# A nanobody against a phage protein from Staphylococcaceae

We start with a nanobody that sits against a largely helical surface of its target, a phage protein from Staphylococcaceae, or possibly one domain of it. Nothing here has been measured: the structures and the effects on binding all come from computation.

The target: MNYFLAIFKGKETDIKIITETKVIDEKSVSVPSHNYVKSLAEEIIELSHQNNLFHNDIKGIGLNIDDPEHIGYNSVESLKNDMTSTFGFEAIIDNDYEDLLVQLMK

The starting nanobody: QLQLVESGGGLVQPGGSLRLSCAASGFDSDVLFFAWVRQPHGKGLEYIATIRRRDGKTYYSDSVKGRFTISRDNAKNTLYLQMNSLKPEDTAMYYCARLDGYNPIGKGYKGQGTQVTVSS

Numbering runs sequentially along each chain and follows no antibody scheme.

One target helix presents an acidic face, made of Glu42, Glu43 and Glu46. The binder's Arg52, Arg54 and Lys57 form salt bridges there, with its Leu32 alongside. Further along the helix, binder Phe33, Thr50 and Tyr59 gather around target His49. Binder Tyr102 reaches into a pocket lined by target Phe4, Ile45, His55, Ile58, Phe87 and Phe89.

We compare each variant with the working design, meaning the best one so far, and keep a change only if it comes out ahead.

## The edges of the site

We begin with binder Asn103 to Thr, which is predicted to impair binding. The asparagine only grazes target Thr86, Phe87 and Gly88. Threonine gains a hydrogen bond to the backbone of target Ser85, but its neighbor Tyr102 loses those to the backbone of target Phe54 and Ile58. The new bond may come at the price of shifting the loop.

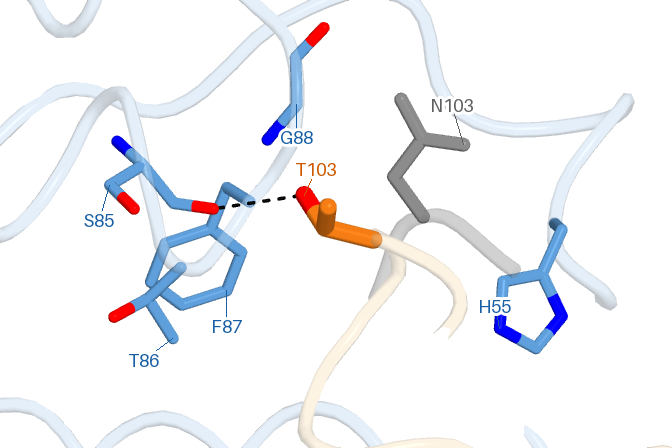
Binder Asn103 to Thr, with the old side chain in gray, the new one in orange, and target His55, Ser85, Thr86, Phe87 and Gly88 in blue. Here and below, any dashes link polar atoms that lie close in one sampled model; the description keeps to bonds found in a majority of the models.

With binder Leu32 to Gly, predicted binding is weaker. Leucine rests against target Lys38 and Glu42, whereas glycine offers just a backbone hydrogen bond to Glu42. Binder Arg52 also loses its salt bridge to that glutamate, and new hydrogen bonds elsewhere apparently do not compensate.

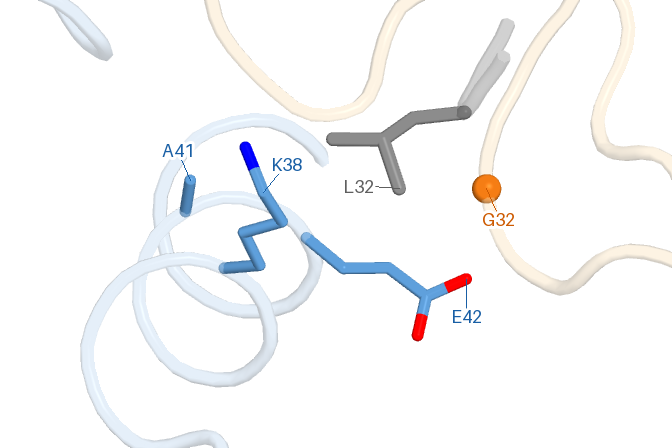
Binder Leu32 to Gly, beside target Lys38, Ala41 and Glu42.

Binder Lys57 to Ser is favored by the calculation. This gives up a salt bridge with target Glu46, which serine hardly reaches, and binder Asp55 ends up near that like charge. However, binder Arg52 now lies against Glu46 and adds a salt bridge to target Glu43. Perhaps the shorter side chain lets the arginine settle better. Ser57 joins the working design.

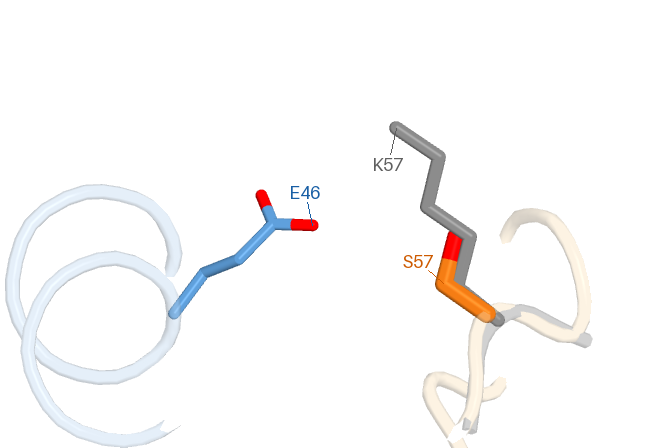
Binder Lys57 to Ser, with target Glu46.

Change binder Leu32 to Ile, and predicted affinity decreases sharply. Isoleucine keeps the contact with target Glu42 but loses Lys38, and binder Tyr102 loses its hydrogen bond to the backbone of target Ile58. The two side chains are the same size, so branching next to the backbone is a plausible culprit.

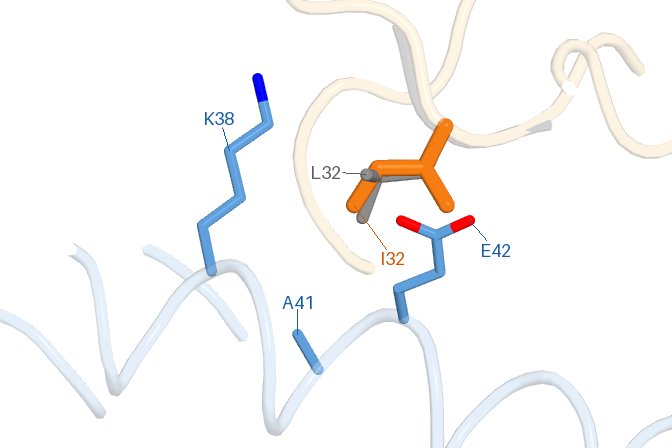
Binder Leu32 to Ile, near target Lys38, Ala41 and Glu42.

Binder Leu32 to Asp is strongly disfavored by the calculation. No reliable placement of the binder emerges, so we have no new contacts to read. A negative charge where leucine lay against target Glu42 would probably be repelled.

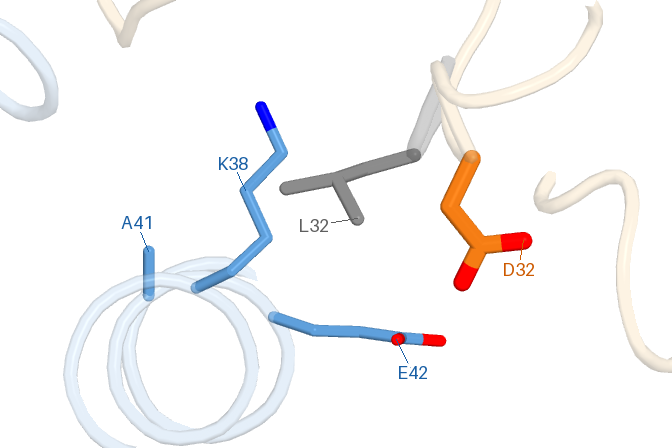
Binder Leu32 to Asp, overlaid on the working design's pose, with target Lys38, Ala41 and Glu42.

Binder Pro104 to Gln leaves predicted binding about the same. In the working design, proline only brushes target His55, and glutamine finds no lasting partner. Binder Tyr102 loses its packing against His55, at no evident net cost. We keep the proline.

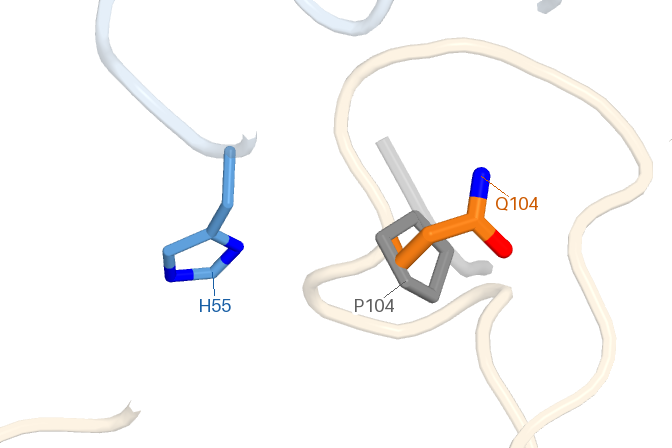
Binder Pro104 to Gln, next to target His55.

## The pocket and the helix face

For binder Tyr102 to Asn, predicted affinity is much lower. Tyrosine puts its ring among the pocket's hydrophobic side chains and hydrogen bonds to the backbone of target Phe54, His55 and Ile58. Asparagine merely skims target Ser85 and Thr86. It seems too short and too polar to fill the space.

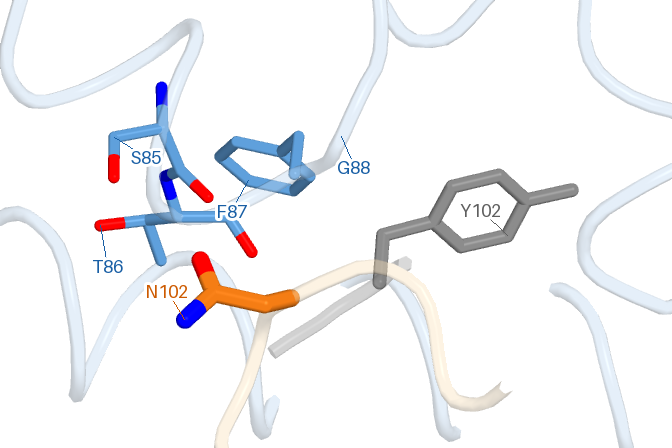
Binder Tyr102 to Asn, with the earlier binder overlaid on the new pose, near target Ser85, Thr86, Phe87 and Gly88.

Binder Tyr59 to Thr is predicted to impair binding. This tyrosine spans target Glu46, His49, Gln50 and Phe54, and hydrogen bonds to Glu46. Threonine reaches only His49 and Gln50. Binder Ser57 picks up a hydrogen bond to Glu46, but that apparently cannot replace the broad surface of the ring.

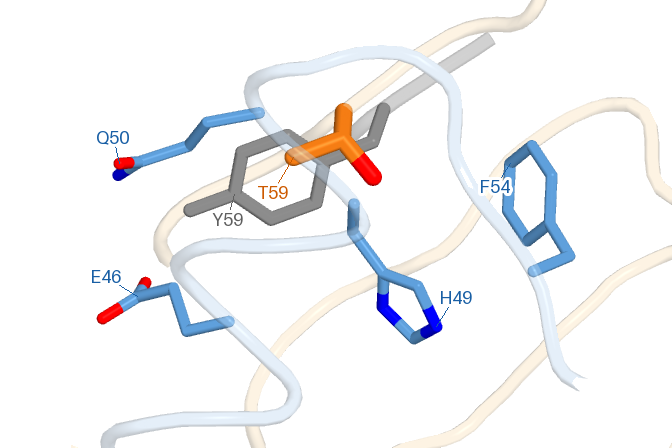
Binder Tyr59 to Thr, facing target Glu46, His49, Gln50 and Phe54.

When we take binder Arg54 to Asn, predicted binding is far weaker. Arginine forms salt bridges with both target Glu42 and Glu43, and the variant cannot be placed with confidence. A short, neutral amide presumably lacks the reach and charge that suit this acidic patch.

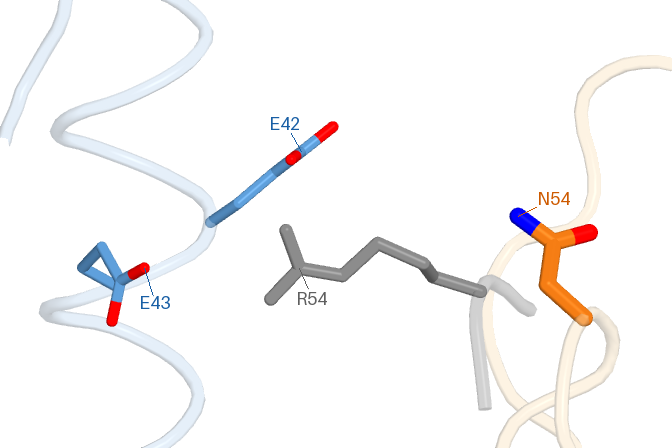
Binder Arg54 to Asn, with target Glu42 and Glu43.

Binder Tyr102 to His brings a large decrease in predicted affinity. The pocket contacts vanish, leaving only glancing ones with target Asp82, Ser85 and Thr86. Binder Arg52 and Arg54 also lose their salt bridges to target Glu43. A smaller, more polar aromatic ring does not appear to be enough.

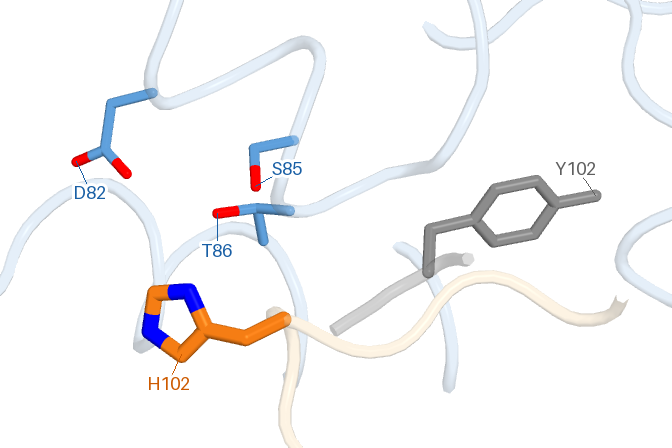
Binder Tyr102 to His, with the earlier binder overlaid on the new pose, near target Asp82, Ser85 and Thr86.

Next is binder Arg52 to His, which is predicted to impair binding severely. Arginine lies along the helix and pairs with target Glu42, Glu43 and Glu46. Histidine retains only the packing against Glu42, and binder Asp100 loses its backbone hydrogen bond to target Lys38. A short, rigid ring may be unable to follow the helix surface as a flexible chain does.

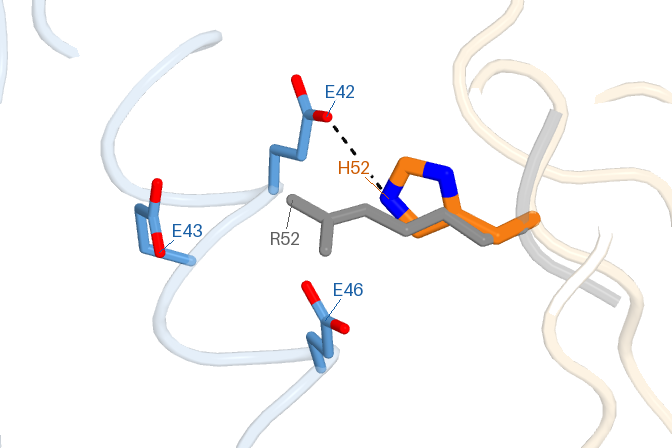
Binder Arg52 to His, facing target Glu42, Glu43 and Glu46.

With binder Tyr102 to Gln, predicted binding is much weaker. The calculation gives no dependable arrangement of the complex. Glutamine is longer than asparagine, but we can infer that it still lacks the broad nonpolar surface that tyrosine offers the pocket.

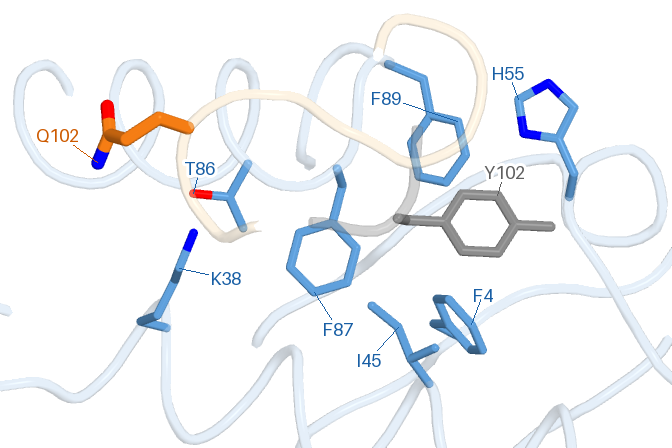
Binder Tyr102 to Gln, overlaid on the working design's pose, among target residues including Phe4, Ile45, His55, Phe87 and Phe89.

Binder Thr50 to Gln is heavily disfavored by the calculation. Threonine hydrogen bonds to target His49 and nestles against both that residue and target Phe54. The variant's position is uncertain, so crowding by the longer side chain is only a reasonable guess.

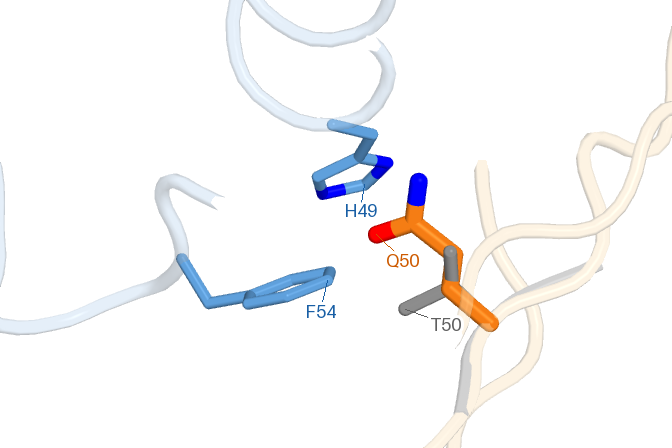
Binder Thr50 to Gln, overlaid on the working design's pose, with target His49 and Phe54.

For binder Tyr102 to Arg, predicted affinity is far lower. Here too there is no trustworthy pose to inspect. Arginine has length, but taking the tyrosine's place would mean burying a charge among the target's phenylalanines and isoleucines, which is likely to be costly.

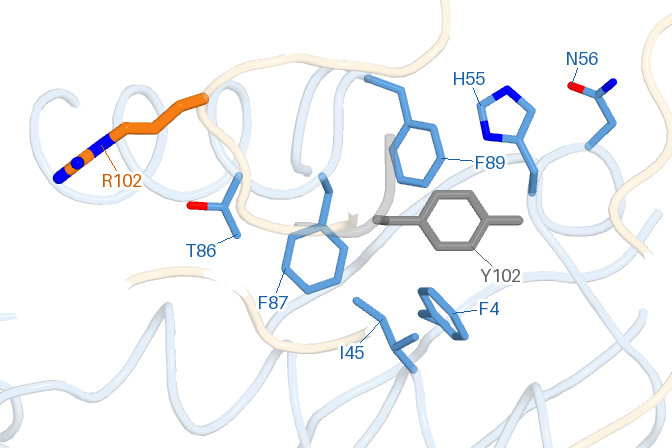
Binder Tyr102 to Arg, overlaid on the working design's pose, among target residues including Phe4, Ile45, His55, Phe87 and Phe89.

Take binder Arg52 to Gln, and predicted affinity decreases, though less than with histidine. Glutamine stays against target Glu46 but loses the salt bridges and the packing against Glu42. Binder Arg54 takes over some of these contacts, which may soften the loss.

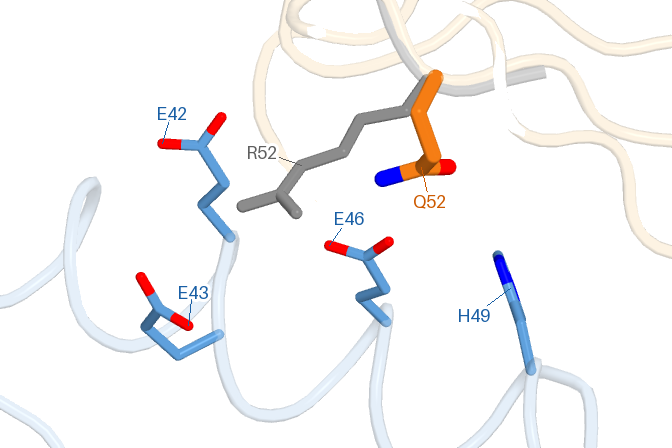
Binder Arg52 to Gln, with target Glu42, Glu43, Glu46 and His49.

## The loop beside the pocket

Binder Ile105 to Pro is predicted to improve binding. Neither residue makes much contact: isoleucine grazes target Ser85, and proline grazes target Asn56. Binder Tyr102 gains packing and a hydrogen bond with target Ser48, while binder Tyr47, Tyr59 and Asp62 lose contacts. Proline may hold the loop in a useful shape, although these mixed shifts do not settle the reason. We carry Pro105 forward alongside Ser57.

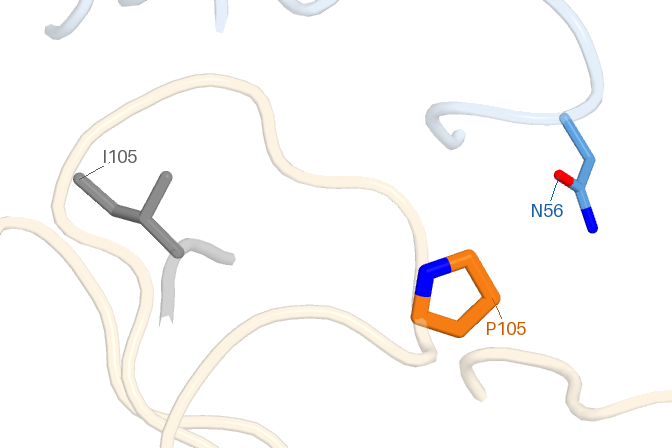
Binder Ile105 to Pro, with the earlier binder overlaid on the new pose, near target Asn56.

## The acidic patch

With binder Arg52 to Met, predicted binding is stronger. In the working design, arginine forms salt bridges with target Glu42 and Glu46. Methionine gives these up and lies against target Glu42 and Ile45. Binder Leu32 shifts from target Lys38 to Ile45, and binder Arg54 gains a salt bridge to Glu46.

Arg54 makes that same gain in the glutamine variant, so the likelier advantage is a flexible, nonpolar chain that reaches Ile45. The comparison is imperfect, because only methionine is tested with Pro105 present. Met52 enters the working design.

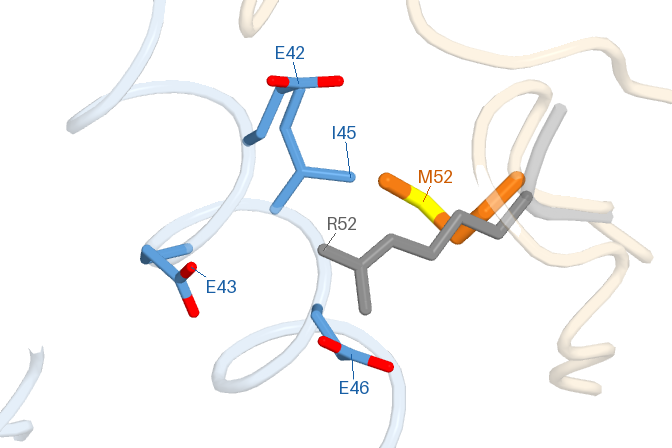
Binder Arg52 to Met, with target Glu42, Glu43, Ile45 and Glu46.

## The whole interface

The best design in the series combines Lys57 to Ser, Ile105 to Pro and Arg52 to Met, and its predicted binding is far stronger than that of the start. Its interface is modelled with confidence.

Its sequence: QLQLVESGGGLVQPGGSLRLSCAASGFDSDVLFFAWVRQPHGKGLEYIATIMRRDGSTYYSDSVKGRFTISRDNAKNTLYLQMNSLKPEDTAMYYCARLDGYNPPGKGYKGQGTQVTVSS

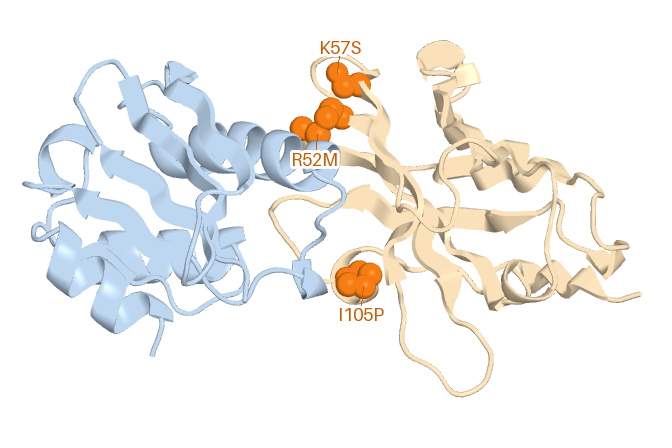
The final complex, with the target in pale blue, the binder in pale orange, and the changed binder side chains Met52, Ser57 and Pro105 as orange spheres.

So what does this target want from a binder? In the pocket, the predictions favor tyrosine at binder position 102, combining a large ring with hydrogen bonding. Asn, His, Gln and Arg all fare far worse there. Nearby in that loop, they favor proline at 105 and asparagine over threonine at 103, while 104 accepts either proline or glutamine.

Around target His49, they favor a compact threonine at binder position 50 and a broad tyrosine at 59. At binder position 32 they favor leucine, and disfavor removing the side chain, branching it near the backbone or making it acidic.

On the acidic face, the predictions favor positive charge selectively. Binder position 54 calls for arginine over a short amide, yet 57 does better with a small serine than with lysine. Position 52 does best with methionine, while histidine and glutamine are the ones to avoid. Even against a row of glutamates, the calculation can prefer well-placed nonpolar packing to another salt bridge.